# A nanobody interface with a lumazine-binding protein

The target is a lumazine-binding protein from Christiangramia, or possibly one domain of it.

Target sequence: MKKIIFAAILLLNMTAFSQTEDSLNTPKKLVEDFFKAFHEQDTVKLKSFAVDGMKLQSVSTDTDGNTKITSEVFSKFIKGIASIPSEVPFKEELHEFKIEENGLLATVTTPYSFYYNGNFSHCGVNSFQLVKFDGEWKIVYLIDTRTKKDCN

Starting nanobody, numbered sequentially along the chain: QVQLVESGGGSVQAGGSLRLSCAASGTTSDIVVMGWFRQAPGKEREGVAALDIRLETPYYADSVKGRFTVSLDNAKNTVYLQMNSLKPEDTALYYCAAKQYEEPFVLSAEVYDYWGQGTQVTVSA

This is the structural model for those sequences.
Amino acid sequence: MKKIIFAAILLLNMTAFSQTEDSLNTPKKLVEDFFKAFHEQDTVKLKSFAVDGMKLQSVSTDTDGNTKITSEVFSKFIKGIASIPSEVPFKEELHEFKIEENGLLATVTTPYSFYYNGNFSHCGVNSFQLVKFDGEWKIVYLIDTRTKKDCN
Amino acid sequence: QVQLVESGGGSVQAGGSLRLSCAASGTTSDIVVMGWFRQAPGKEREGVAALDIRLETPYYADSVKGRFTVSLDNAKNTVYLQMNSLKPEDTALYYCAAKQYEEPFVLSAEVYDYWGQGTQVTVSA
Repeated sequence: MKKIIFAAILLLNMTAFSQTEDSLNTPKKLVEDFFKAFHEQDTVKLKSFAVDGMKLQSVSTDTDGNTKITSEVFSKFIKGIASIPSEVPFKEELHEFKIEENGLLATVTTPYSFYYNGNFSHCGVNSFQLVKFDGEWKIVYLIDTRTKKDCN
Repeated sequence: QVQLVESGGGSVQAGGSLRLSCAASGTTSDIVVMGWFRQAPGKEREGVAALDIRLETPYYADSVKGRFTVSLDNAKNTVYLQMNSLKPEDTALYYCAAKQYEEPFVLSAEVYDYWGQGTQVTVSA
């Protein structure tokens, strides 16, 4: 039944539909769409980009200069996003993309600045690990760094 | 595990000030955010203020911005909520909460791992 529906769509606009699907199926596009859904607070789309139980981690230094790592479950992250009042703006600004793709695995690295309620909060670097399942990229791991140093 | 103890609640006339304290104990090295929440009778618990411990970045609900200040004691493990220009609408049970994992959504109760017992704040008209 799903293949029949897909074939029907192809019959209507096969060339354009195929080209659009191929051009939108990249590691970079997935990360861009992830942050678009993040900013829109679209929890359904956010879940669609990741495997169940995707792991999230953050790295920073404490006041003694020691490296600290923390972890969060993706479903809890999603609930947190959904609970932000719509009148509170927030933005993760991505500065560039570094992409390494090797068959079924891709890494996307994005330096970023984060703003909450119109104020600068912190900067850092995101590191995404992506895996291709049945021709579709999914996030399996995200780790970031967070700092206020050298953000300017 | 983490234990949180609030203190400093009480009764005050409108326009007055109170300072709440939240002391954290136990396995506190992994705490990244401490927040203040409040719940008035018949209302849902709401976020008031929070402090990112590592970045020292404060967050405030619009209803308290400019009147409340969250701060960290440099001796560590204690976060304060200075409440100025108090209104009767600020009357609530105030809870301290702690989050061991990343955010950035620090005024949402759903993301917090540990909770205190609460301290009552009552503001008379």

All structures and effects on binding described here are inferred by computation, and none has been measured.

## CDR3 and the neighbouring CDR2

The first round makes the CDR3 swaps Y101S and E103Y, and the variant outperforms the starting design in silico. Binder Tyr101 rested against target Ser71 and Glu72; the smaller serine offers Glu72 a hydrogen bond. Binder Glu103 only grazed target Phe77 and Arg146, whereas tyrosine packs against both, reaches Leu56 and Glu72, and hydrogen-bonds to the Gln57 backbone. An aromatic ring with a polar tip plausibly suits this mix of oily and charged groups. Both swaps pass into the parent, the best design so far.

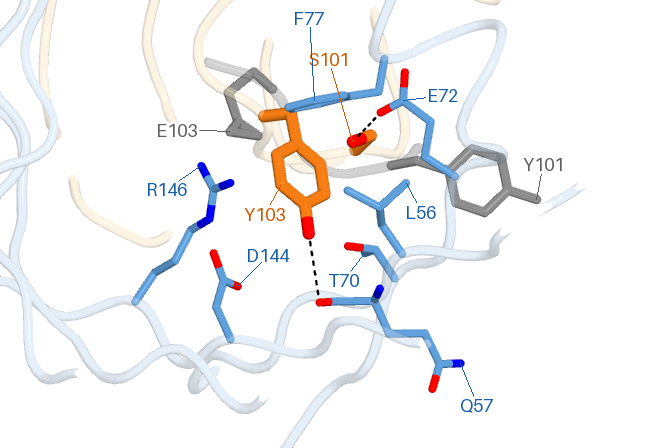
E103Y and Y101S near target Leu56, Glu72, Phe77 and Arg146, with old side chains gray, new ones orange and target residues blue. Here and below, any dashes link polar atoms that lie close in one sampled model; a bond that most other predictions lack is treated as absent in the text.

Combining T57L, S101A and F105S brings a predicted loss, and the parent stays. The variant cannot be placed reliably, so only the old contacts offer clues. Binder Thr57 hydrogen-bonds to target Lys148 and the Ser121 backbone, and binder Ser101 to target Glu72; leucine and alanine have no hydroxyl for this. Binder Phe105 covers target Phe38, Gly80, Ile81 and Ile84, a nonpolar patch that serine would probably leave exposed.

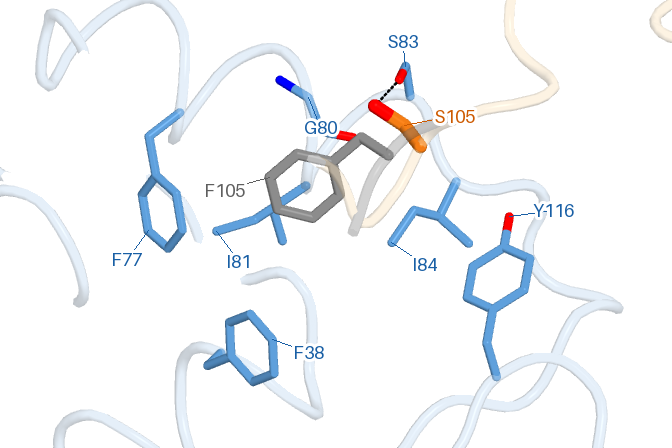
F105S beside target Phe38, Gly80, Ile81 and Ile84.

With L55Y, T57R and S101P, the nanobody is far less likely to bind, by the model, and the swaps are dropped. Its pose is again uncertain. In the parent, Leu55 nestles among target His122, Arg146, Thr147 and Lys148, where tyrosine may be too bulky. Arginine at binder position 57 would bring a like charge toward target Lys148, and proline at 101 cannot supply the serine's hydrogen bond.

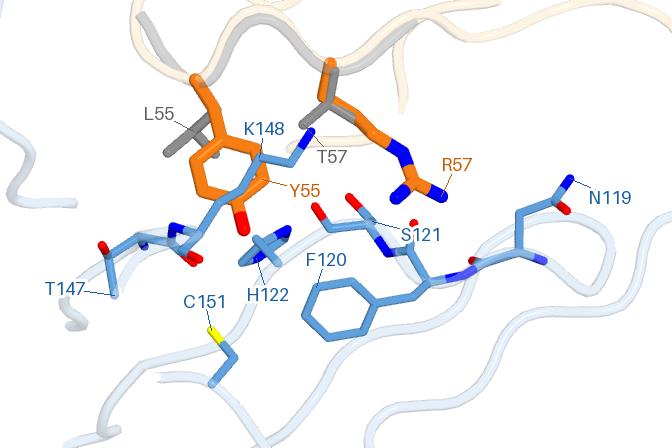
L55Y and T57R laid onto the parent's pose, near target Ser121, His122, Thr147 and Lys148.

A round of L55Y, S101A and P104Q gives a large predicted loss and is discarded, with no dependable structure to inspect. It disturbs the same leucine and serine, and also replaces binder Pro104, which only brushes target Phe38 and Phe114. A longer, polar glutamine may fit poorly beside those rings, but its share of the loss is unknown.

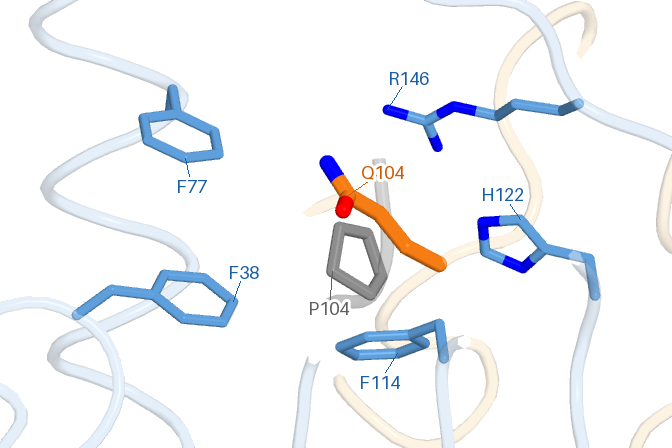
P104Q near target Phe38, Phe77 and Phe114.

The pair L55V and E110G underperforms the parent in silico and is not kept. No trustworthy pose emerges. Valine is shorter than leucine and may fail to span the site from target His122 to Lys148; together with the tyrosine variants, this suggests that shape matters at binder position 55. Binder Glu110 has only glancing contact with target Lys76, Lys79 and Ser83, though glycine could alter the loop itself.

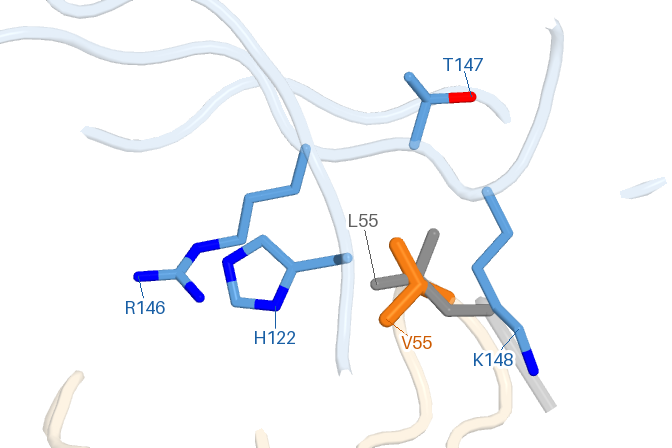
L55V among target His122, Arg146, Thr147 and Lys148.

## The target's strands and adjoining helix

Swapping in two tyrosines, R54Y and F105Y, leaves predicted binding about unchanged, so the parent is retained. Binder Tyr54 lies against target Asp62 and Lys68, just as the arginine did. Binder Tyr105 keeps target Ile84 but trades Phe38, Gly80 and Ile81 for Pro85 and Tyr116. Either ring seems acceptable at 105, although opposing effects of the two swaps could cancel.

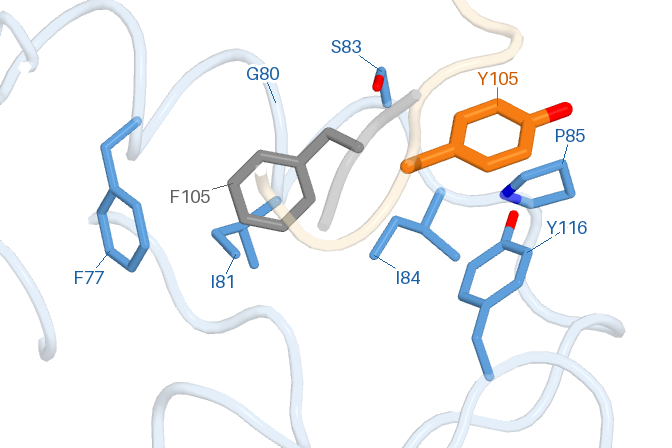
F105Y with target Gly80, Ile81, Ile84, Pro85 and Tyr116.

D30N, P104G and V111M together yield a predicted gain and are carried forward. Binder Val111 packed against target Lys76 and bonded to it through the backbone; the longer methionine lies along Lys79 and Ser83 of the target helix. Binder Gly104 skims that helix, where proline skimmed target Phe38 and Phe114. In CDR1, Asn30 just reaches target Thr70, whereas the aspartate had no steady partner.

The whole pose shifts, and among the rearranged hydrogen bonds are new ones from binder Tyr103 to target Arg146 and from the binder's Phe105 backbone to target Ser83. Glycine's flexibility may let CDR3 settle differently, but this round does not isolate it.

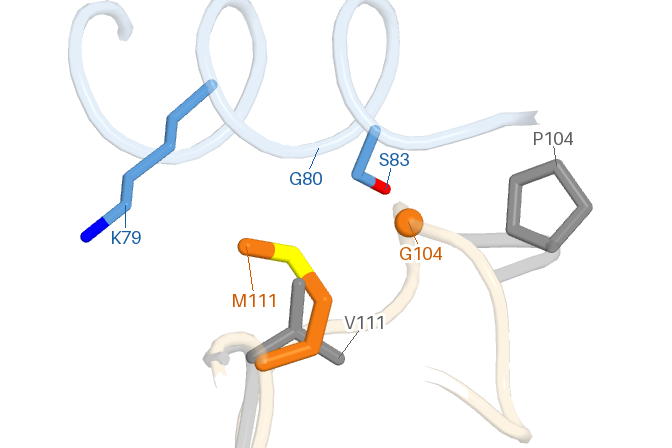
P104G and V111M near target Lys79, Gly80 and Ser83, with the old binder laid onto the new pose.

After R54W, E102A and E110S, the design is more likely to bind, by the model, and becomes the parent. Binder Arg54 contacted target Ser60 and Lys68. Tryptophan spreads across two target strands, Ser58 to Ser60 and Lys68 to Thr70, a surface that seems to suit its broad, flat ring.

Binder Ala102 gives up the glutamate's salt bridge with target Arg146, yet still packs against that residue and bonds to it through the backbone. Binder Ser110, like the glutamate before it, hardly meets target Lys79. Elsewhere, hydrogen bonds form between binder Tyr103 and target Asp144, and between the binder's Gln100 backbone and target Thr70. A salt bridge can apparently be spared when other contacts improve.

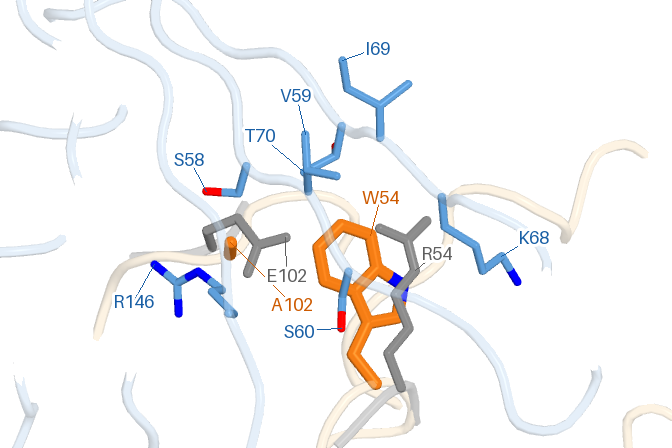
R54W and E102A with target Ser58 to Ser60, Lys68 to Thr70, and Arg146.

A predicted loss follows Q100A, S101G and G104Y, which are set aside. Binder Tyr104 reaches target Phe38, Phe77, Ile81 and Phe114, an attractive nonpolar cluster. However, binder Trp54 loses target Ser58 and Val59, and the binder's Ala102 backbone releases target Arg146. Binder Gly101 takes over the backbone bond to target Thr70 from position 100, but the serine's bond to target Glu72 disappears. Filling one pocket may cost more in neighbouring contacts than it returns.

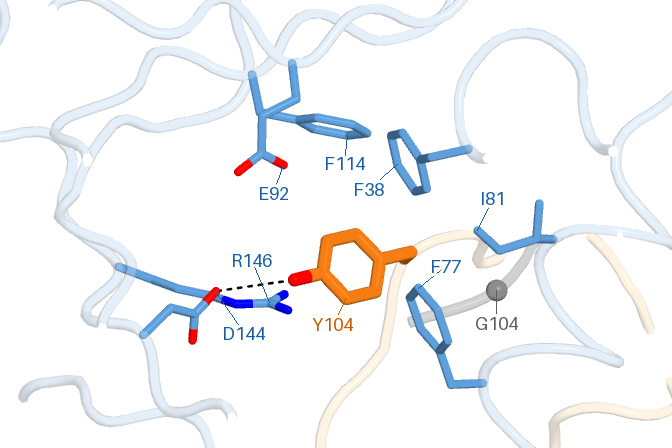
G104Y among target Phe38, Phe77, Ile81 and Phe114.

## The loops facing target Lys148, Ser83 and Glu72

The variant carrying T57D and S108A outperforms the parent in silico and replaces it. The hydrogen bond from binder Thr57 to target Lys148 becomes a salt bridge from aspartate. Binder position 108 stays at the fringe of target Ser83 with either residue. Charge pairing is the likelier explanation, and it agrees with the losses of the variants bearing leucine or arginine at 57.

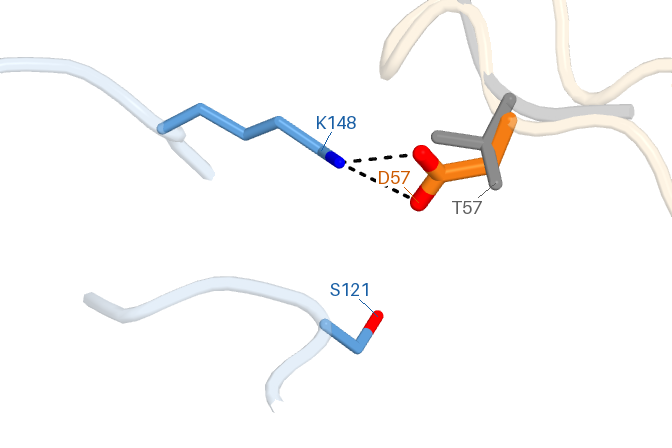
T57D beside target Ser121 and Lys148.

S29Y with G104T produces a large predicted loss, and neither is kept. Binder position 29 only grazes target Lys68, before and after. Binder Thr104 presses on target Lys76 and Gly80, where glycine sat lightly against the helix, and binder Trp54 loses the target strand from Ser58 to Ser60. As in the tyrosine variant, added bulk at 104 may disturb the seating of CDR2, and new hydrogen bonds elsewhere do not appear to compensate.

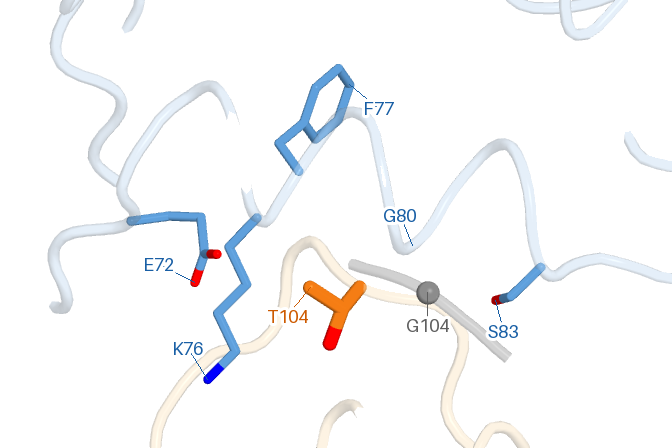
G104T near target Lys76, Phe77 and Gly80.

The round of W54S, S101P and Y103F underperforms by a wide margin in silico, leaving the parent in place. Binder Ser54 retains only faint contact with target Ser60 and Thr61 instead of the tryptophan's broad footprint. Binder Pro101 leans on target Thr70 and Ser71 but has no bond to Glu72. Binder Phe103 finds nonpolar neighbours, including target Phe38, Ile81 and Phe114, while forfeiting the hydrogen bond to Asp144. Any of these sacrifices could outweigh the added hydrophobic packing.

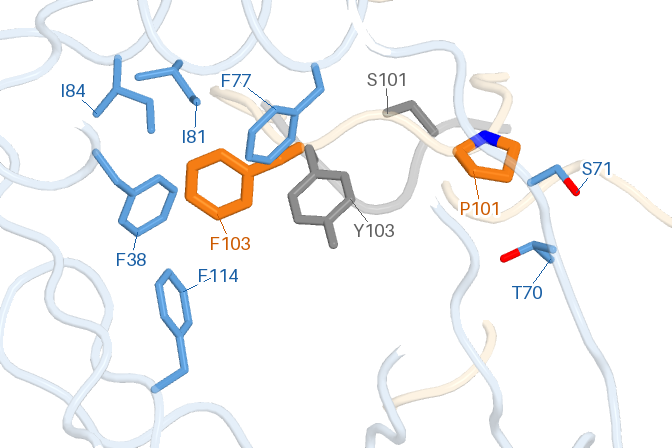
Y103F and S101P with target Phe38, Thr70, Ser71, Phe77 and Phe114.

## The flanks of CDR2 and CDR3

I53V and E56L make the nanobody more likely to bind, by the model, and both join the parent. Their own contacts do not explain why. Binder position 53 has no steady target partner either way, and Leu56 loses the glutamate's faint contact with target Thr63. Binder Asn30 now packs against target Thr70 and bonds to it through the backbone, so the effect may be indirect.

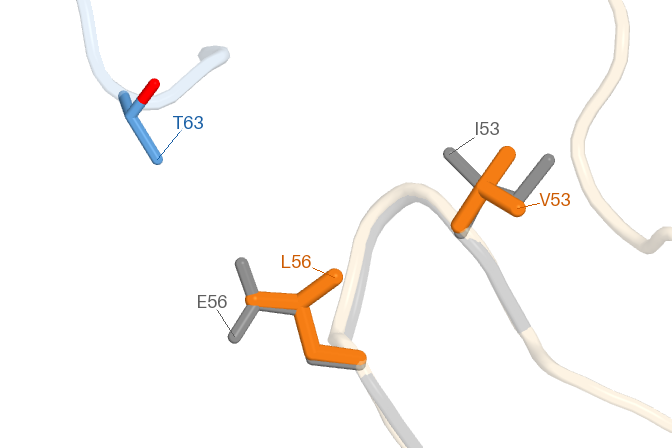
E56L and I53V with target Thr63.

F105S and V106L bring a large predicted loss and are rejected. Binder Phe105 lay across target Ser83, Ile84 and Pro85, with a backbone bond to Ser83; serine keeps only a light touch on Ser83. Binder Leu106 loses the valine's marginal contact with target Tyr116. The pose shifts, and binder Asn30 loses its hold on target Thr70. Since both serine variants lose while the tyrosine variant holds level, a ring at 105 probably matters.

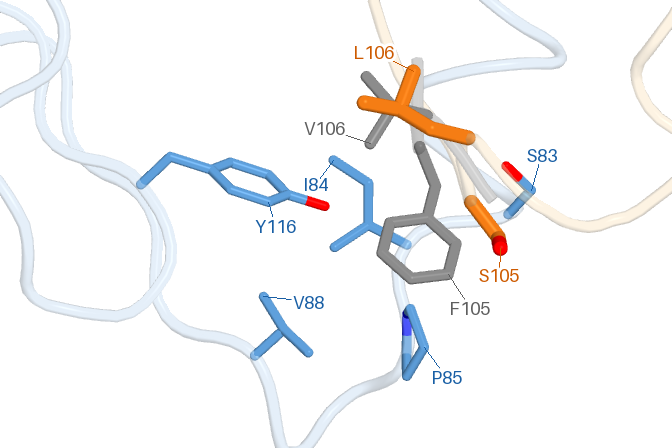
F105S and V106L near target Ser83, Ile84, Pro85 and Tyr116.

With K99L and Q100E, the design underperforms in silico, and the parent stands. Binder Lys99 had no steady contact, and leucine merely brushes target Lys76. Binder Glu100 sits loosely near target Glu72 and Lys76, and the backbone bonds from binder positions 100 and 30 to target Thr70 both vanish. Side-chain swaps can thus cost backbone bonds, perhaps by repositioning a loop.

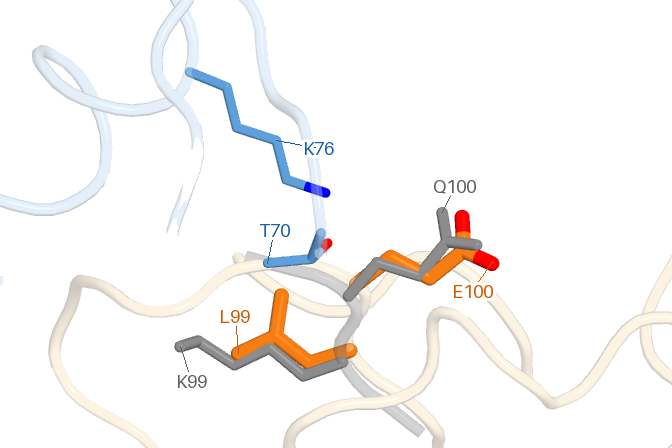
Q100E and K99L near target Thr70 and Lys76.

## The whole interface

The best design is the parent formed by I53V and E56L, which also carries D30N, R54W, T57D, Y101S, E102A, E103Y, P104G, S108A, E110S and V111M. By the model, it is far more likely to bind than the starting nanobody, and its interface is predicted with confidence.

Final sequence: QVQLVESGGGSVQAGGSLRLSCAASGTTSNIVVMGWFRQAPGKEREGVAALDVWLLDPYYADSVKGRFTVSLDNAKNTVYLQMNSLKPEDTALYYCAAKQSAYGFVLAASMYDYWGQGTQVTVSA

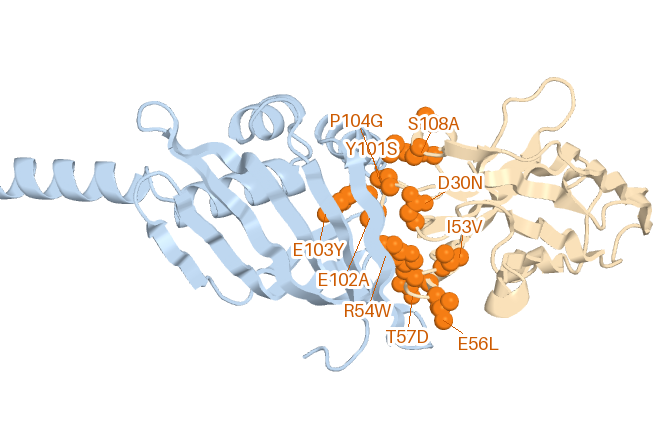
The final complex, with the target pale blue, the binder pale orange and side chains that differ from the start as orange spheres.

Every round combines swaps, so preferences at single positions remain inferences. In CDR2, the predictions favor a broad tryptophan at 54 across the target's strands, leucine at 55 beside target His122 and Thr147, and aspartate at 57 opposite target Lys148.

In CDR3, they favor a small hydrogen-bonding serine at 101 for target Glu72, and tyrosine at 103 to meet target Phe77 and Asp144. Along the target helix, they prefer glycine at binder position 104, an aromatic ring at 105 and methionine at 111, while binder Asp113 pairs with target Lys76. Backbone bonds complete the interface, from binder positions 30 and 100 to target Thr70 and from binder Ala102 to target Glu72 and Arg146.

The predictions argue against serine at binder positions 54 or 105, resizing Leu55, a positive or nonpolar residue at 57, and removing the hydroxyl at 101. They also discourage bulk at 104, even when it finds hydrophobic contacts of its own.